Side-chain swaps in a minibinder against ribonuclease VapC

The target is ribonuclease VapC.

Target sequence: MNYLLDTNICIHYFKGQFALKEKVEKAGFENFAISEITLAELIYGAEKSQKVEKNLQVVEEFADKIKILPILPCLKIYGKEKARLKSIGKTVGDLDLFIGSTAIANNMIMVTRNIREFERMGGITVENWID

Starting binder: SIKLYNLLKSRLAVWKAAYKEQKAKVEKMEAAEGSFSGAQLDDLEDQRHMLNVLKFIIDAFQEVIDLMEANQ

The predicted pose of the binder on its target:
Amino acid sequence: MNYLLDTNICIHYFKGQFALKEKVEKAGFENFAISEITLAELIYGAEKSQKVEKNLQVVEEFADKIKILPILPCLKIYGKEKARLKSIGKTVGDLDLFIGSTAIANNMIMVTRNIREFERMGGITVENWID
Amino acid sequence: SIKLYNLLKSRLAVWKAAYKEQKAKVEKMEAAEGSFSGAQLDDLEDQRHMLNVLKFIIDAFQEVIDLMEANQ
């Protein structure tokens, strides 16, 4: 089974929180991916941090181990879900909708703390590995 | 990191190409707008929104790249 990690989960992983390093390493890095949007967010965070070089190295080493998925192939799912959610008076933020659409397109489990946001999307499986 | 920088640059080019395609799609729809039903007009607005989202993503990737260049 393949897991897609959101940005906040990655940050907790880097910080050694919630036994995420143990969980990811036990399951094997080959079973995990991040969206290219998440990669960009992680690089931005590193560039804005107090320890730019150190944090960029952390991001680079992580990116070398984990699959990075493009989100452009998921535009049809994104568009369909955005229209559907609009028609029933609900919203999901555009970046989360892109990431969730990536999970759907690749038959992956979305790993996030924000269950309520992603559950609005049809055909998604969501897990909270933090609590 | 030169590796992460080069990766972002290559992805920015892909996003810019997607923006061009979406813009051409929207312009074609706008040329036929006068014959559109209400449902087709709603679709056009959704396609315009997607174009704006693609521009937002391009600007975000560019901002990260600019920040990396400034920190070099």
């Amino acid at each position: 089974m393949n897991y897609l990690l959101d940005t906040n989960i990655c940050i907790h992983y880097f910080k050694g929180q919630f036994a995420l390093k143990e969980k990811v390493e036990k399951a094997g890095f080959e079973n995990f991916a991040i969206s290219e949007i998440t990669l960009a967010e992680l690089i931005y965070g590193a560039e804005k941090s107090q320890k730019v070089e150190k944090n960029l190295q952390v991001v680079e080493e992580f990116a070398d181990k984990i699959k990075i998925l493009p989100i452009l192939p998921c535009l049809k799912i994104y568009g369909k879900e955005k229209a559907r959610l609009k028609s029933i008076g609900k919203t999901v933020g555009d970046l989360d909708l892109f990431i969730g659409s990536t999970a759907i397109a690749n038959n992956m489990i979305m790993v996030t703390r924000n269950i309520r946001e992603f559950e609005r999307m049809g055909g998604i499986t969501v897990e909270n590995w933090i609590d | 990191s030169i590796k992460l920088y080069n990766l972002l640059k290559s992805r920015l080019a892909v996003w810019k190409a997607a923006y061009k395609e979406q813009k051409a799609k929207v312009e074609k729809m706008e040329a036929a707008e006068g014959s559109f039903s209400g449902a087709q007009l709603d679709d056009l607005e959704d396609q315009r929104h997607m174009l704006n989202v693609l521009k937002f993503i391009i600007d975000a990737f560019q901002e990260v790249i600019d920040l990396m260049e400034a920190n070099q």

Every structure and binding effect described here is a computational prediction, not a measurement.

Problem 1. Does swapping binder Leu4 to Ile and Asn71 to Gly impair predicted binding?

Solution. Yes, severely, so the start remains the incumbent, the best design so far. In helix 1, Leu4 rests against target Ile43, Val59 and Glu60, whereas Ile reaches only Glu60. In helix 2, Gly71 loses Asn's hydrogen bonds to target Glu47, and neighboring contacts loosen. Either the lost nonpolar packing or the lost polar anchor could be responsible.

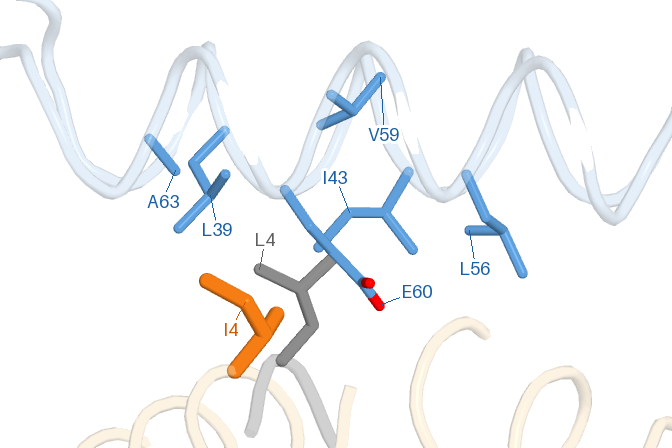
Leu4 to Ile near target Ile43, Val59 and Glu60, with the old side chain gray, the new orange and target residues blue. These views use one predicted model apiece and draw its polar contacts as dashes; only those that persist from model to model count as bonds in the text.

Problem 2. Do Glu63 to Gln and Leu67 to Phe hurt modelled binding?

Solution. Yes, they hurt it, and the incumbent stays. Both helix 2 positions still touch target Tyr44, and position 67 keeps target Glu47 and Lys48. These unchanged partners do not explain the decline.

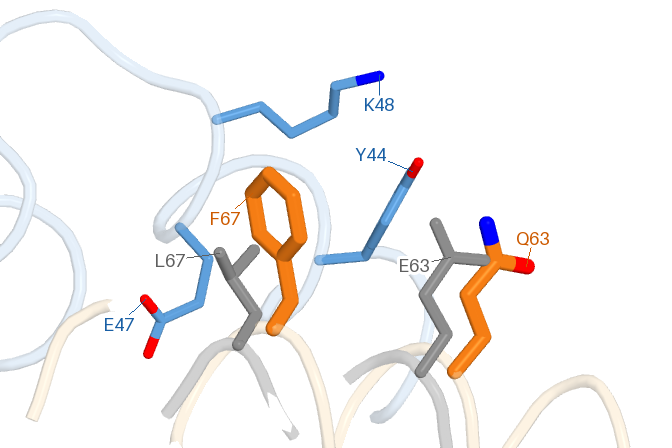
Glu63 to Gln and Leu67 to Phe beside target Tyr44, Glu47 and Lys48.

Problem 3. Do Leu8 to Ile and Phe56 to Lys leave predicted binding intact?

Solution. Yes, essentially untouched, and neither is kept. Ile8 adds target Leu39 and Ala40 to Leu's contact with Ile43, while Lys56 gives up only a glancing touch on target Leu95. The wider nonpolar contact brings no net gain.

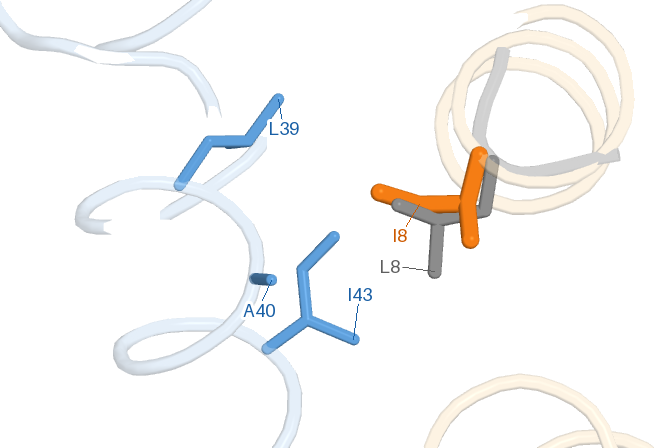
Leu8 to Ile beside target Leu39, Ala40 and Ile43.

Problem 4. Do Ser1 to Lys, Lys3 to Asp and Asp46 to Trp impair computed binding?

Solution. No, it holds level, and the incumbent stays. The swaps remove a hydrogen bond to target Glu60 and salt bridges to target Asp64 and Lys86. Perhaps in compensation, Trp46 lies against target Gly79 and Lys80, and binder Ile2 picks up target Glu60, Ala63 and Asp64.

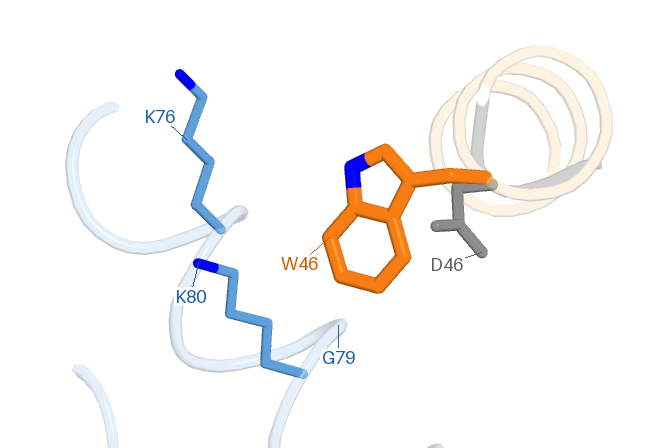
Asp46 to Trp near target Gly79 and Lys80, with the old binder superimposed on the new pose.

Problem 5. Do Leu7 to Trp, Met50 to Leu and Val53 to Ala hurt predicted binding?

Solution. No, they help, and all three carry forward. Leu7 only grazes the target, while Trp's broad ring covers target Glu36, Leu39 and Ile43. In helix 2, Leu50 keeps target Leu75 but releases Tyr78, and Ala53 trades target Asp94 for Tyr78 while retaining Phe98. The small Ala may let the helix settle closer, since binder Leu54 and Phe56 also gain contacts, but the trial isolates no single swap.

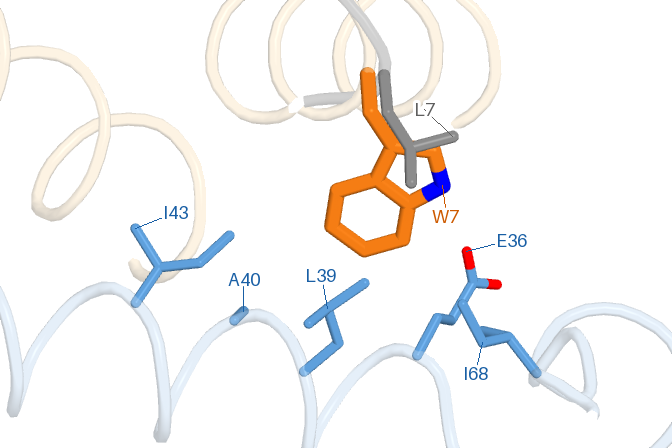
Leu7 to Trp beside target Glu36, Leu39 and Ile43.

Problem 6. Do Asp46 to Val and Ala60 to Phe leave modelled binding intact?

Solution. Yes, and they improve it, making a new incumbent. Asp46, by now only brushing target Lys80 and Ala83, gives way to a Val seated on target Gly79. Phe60 reaches target Ala40 and Glu41 where Ala has no steady contact, and binder Glu45 gains a salt bridge to target Lys86. Nonpolar side chains plausibly fill the room left by the target's small Gly and Ala.

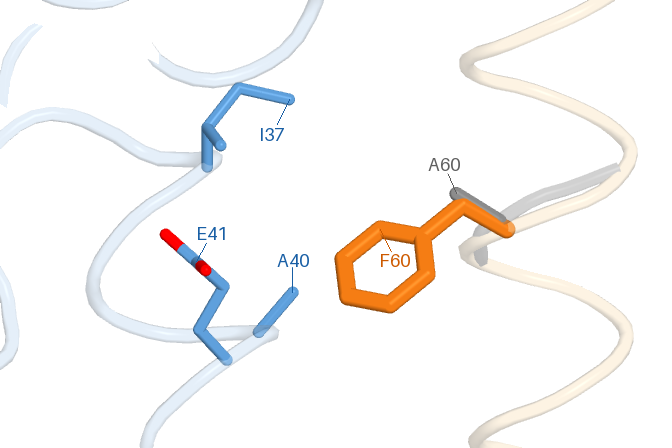
Ala60 to Phe beside target Ile37, Ala40 and Glu41.

Problem 7. Do Trp15 to Phe and Phe56 to Ile impair predicted binding?

Solution. No, they improve it, and both are kept. Phe15 in helix 1 covers target Glu36, Ile71 and Leu72, just as Trp does. Ile56 keeps target Asp94 and shifts from Leu95 to Phe98. Binder Ile57 gains target Leu75, though binder Glu45 loses its salt bridge. The smaller side chains may together allow a snugger fit.

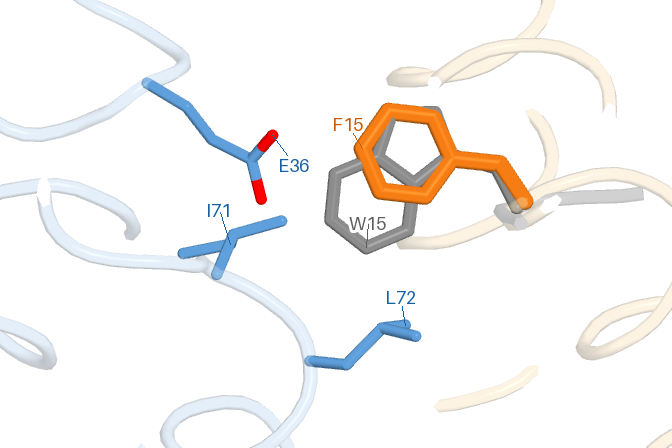
Trp15 to Phe beside target Glu36, Ile71 and Leu72.

Problem 8. Do Trp7 to Met and Ile56 to Leu hurt computed binding?

Solution. No, it is essentially unchanged, and the incumbent stays. Met7 retains only target Leu39, and Leu56 only target Asp94. The extra reach of Trp7 and Ile56 seems dispensable here.

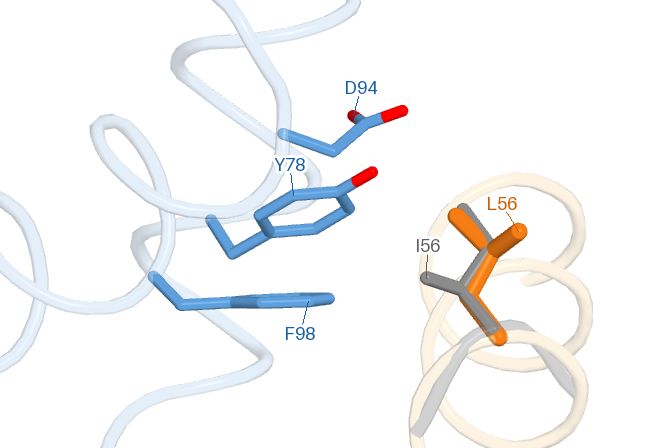
Ile56 to Leu near target Tyr78, Asp94 and Phe98.

Problem 9. Do Phe60 to Asp and Val64 to Tyr leave predicted binding intact?

Solution. Yes, it is about the same, and neither is kept. Asp60 abandons target Ala40, Glu41 and Tyr44. One helical turn along, Tyr64 keeps target Tyr44 and exchanges Ile43 for Ala40, so one ring may be standing in for the other.

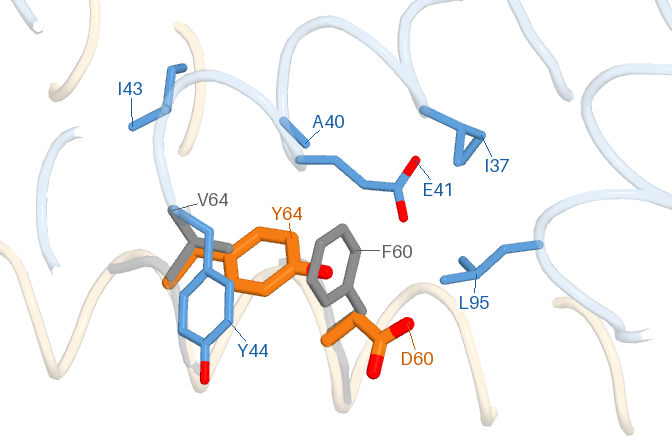
Phe60 to Asp and Val64 to Tyr near target Ala40, Glu41 and Tyr44.

Problem 10. Do Arg11 to Phe, Glu45 to Asp and Ile56 to Met impair modelled binding?

Solution. Yes, it is impaired, and the swaps are dropped. Phe11 touches target Glu36 and Ile71 but cannot replace Arg's salt bridge to that glutamate. The shorter Asp45 scarcely reaches target Ala83, and Met56 trades target Phe98 for Leu95. The lost charge pair is a reasonable suspect, though it is not tested alone.

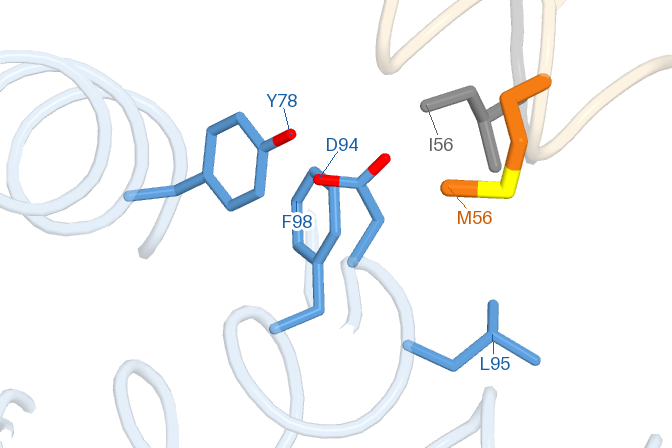
Ile56 to Met near target Asp94, Leu95 and Phe98.

Problem 11. Do Leu8 to Tyr and Ala53 to Val hurt predicted binding?

Solution. Yes, badly, and the incumbent stays. Tyr8 keeps target Ile43, adds Leu39 and Ala40, and hydrogen bonds to the target backbone at Glu36 and Ala40. Val53 exchanges target Tyr78 for Asp94, and binder Trp7 loses target Ile43. Despite the new bonds, added bulk at either site may disturb how the helices sit.

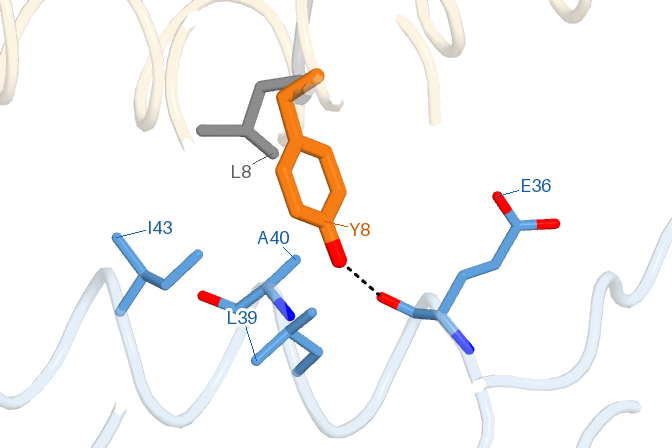
Leu8 to Tyr beside target Glu36, Leu39, Ala40 and Ile43.

Problem 12. Do Trp7 to Leu and Phe61 to Tyr leave computed binding intact?

Solution. Yes, essentially untouched, and neither is kept. Leu7 merely skims target Leu39. Tyr61 stays on target Ala40 and, with its added hydroxyl, hydrogen bonds to target Glu36, possibly offsetting the lost Trp packing.

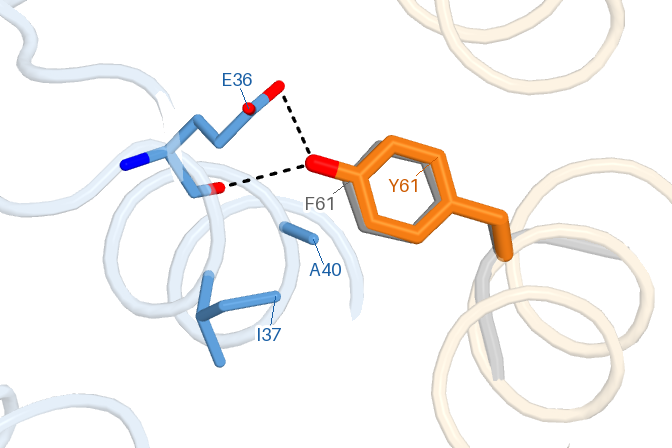
Phe61 to Tyr beside target Glu36, Ile37 and Ala40.

Problem 13. Do Leu54 to Trp, Val64 to Arg and Leu67 to Phe impair predicted binding?

Solution. Yes, greatly, and all are dropped. Trp54 adds target Leu72 to Leu75, but binder Phe15 and Ala18 lose that same Leu72, suggesting crowding. Arg64 brings charge to a nonpolar contact and loses target Ile43. Phe67 keeps Leu's partners, yet also features in the setback of trial 2, so any of the three may contribute.

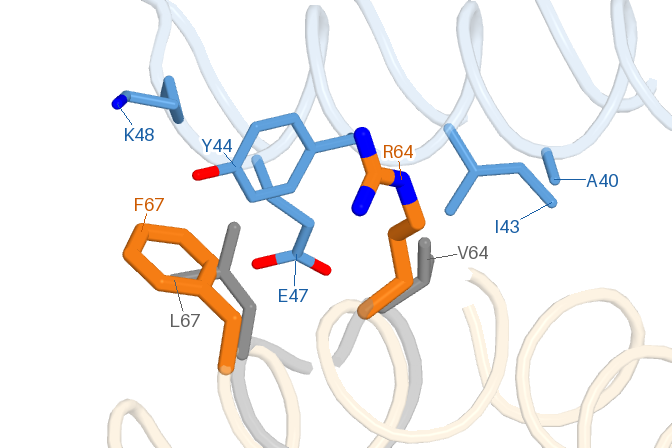
Val64 to Arg and Leu67 to Phe near target Ile43, Tyr44, Glu47 and Lys48.

Problem 14. Do Phe15 to Tyr, Leu50 to Glu and Glu63 to Met hurt modelled binding?

Solution. No, it hardly moves, and the incumbent stays. Tyr15 keeps target Ile71 and Leu72 and hydrogen bonds to Glu36. Glu50 keeps target Leu75 and forms a salt bridge with Lys76, while Met63 remains on target Tyr44. The new polar bonds may only repay the cost of shedding water.

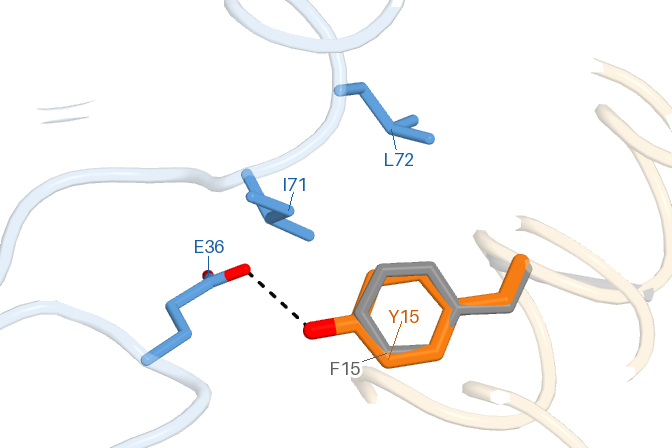
Phe15 to Tyr beside target Glu36, Ile71 and Leu72.

Problem 15. Do Leu54 to Val and Leu67 to Tyr leave predicted binding intact?

Solution. Yes, it stays level, and neither is kept. The shorter Val54 nearly loses target Leu75, which binder Ala53 picks up. Tyr67 retains target Tyr44, Glu47 and Lys48, so ring size alone is unlikely to explain the trials containing Phe67.

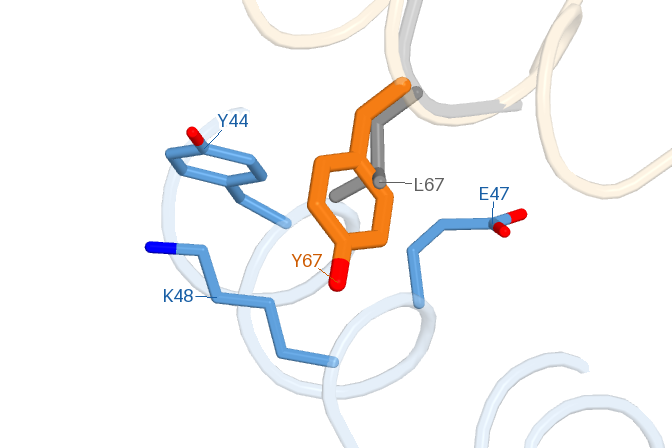
Leu67 to Tyr beside target Tyr44, Glu47 and Lys48.

Problem 16. Do Trp7 to Ile and His49 to Tyr impair computed binding?

Solution. No, it is about the same, and the incumbent stays. Ile7 only grazes target Leu39, again suggesting that Trp is optional. Tyr49 loses target Gly79 but, like the His ring, lies against target Lys82 and Ala83.

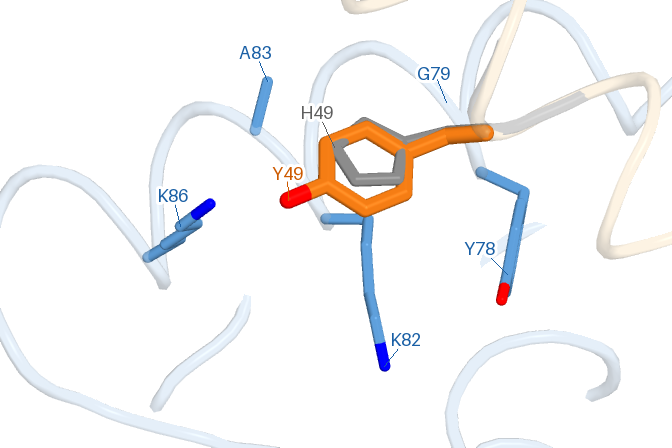
His49 to Tyr near target Gly79, Lys82 and Ala83.

The best design overall comes from trial 7 and is predicted to bind far better than the start. It carries Leu7 to Trp, Trp15 to Phe, Asp46 to Val, Met50 to Leu, Val53 to Ala, Phe56 to Ile and Ala60 to Phe.

Final binder: SIKLYNWLKSRLAVFKAAYKEQKAKVEKMEAAEGSFSGAQLDDLEVQRHLLNALKIIIDFFQEVIDLMEANQ

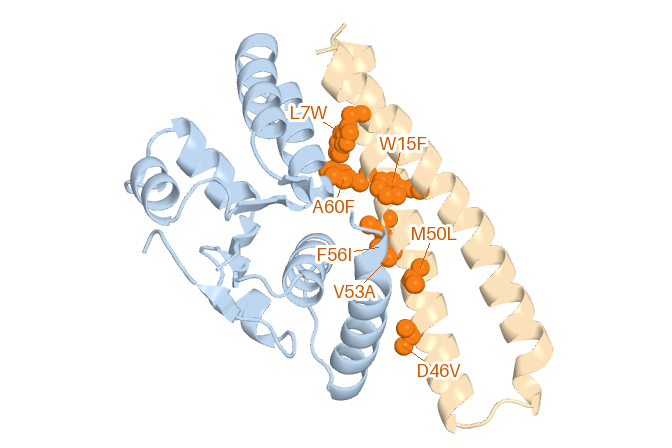
The final complex, with the target pale blue, the binder pale orange and side chains that differ from the start as orange spheres.

The predictions favor two helices with a mostly nonpolar contact face and a few polar anchors, although grouped swaps make each position's role an inference. On binder helix 1, they favor Leu4 and Leu8 against target Ile43, Arg11 paired with target Glu36, and an aromatic ring at 15 over target Ile71 and Leu72.

On binder helix 2, they favor Val46 at target Gly79, a small Ala53 at target Tyr78 and Phe98, and medium aliphatic side chains at 54, 56 and 57 around target Leu75 and Phe98. Farther along, they favor a ring at 60 or 64 over target Ala40, and Asn71 bonded to target Glu47. Binder positions 7, 49, 50 and 61 accept alternatives.

The predictions argue against combinations that strip the binder's anchors at 4, 11 or 71, add bulk at 8, 53 or 54, or place Arg at 64 or Phe at 67. Extra contacts alone do not ensure better predicted binding.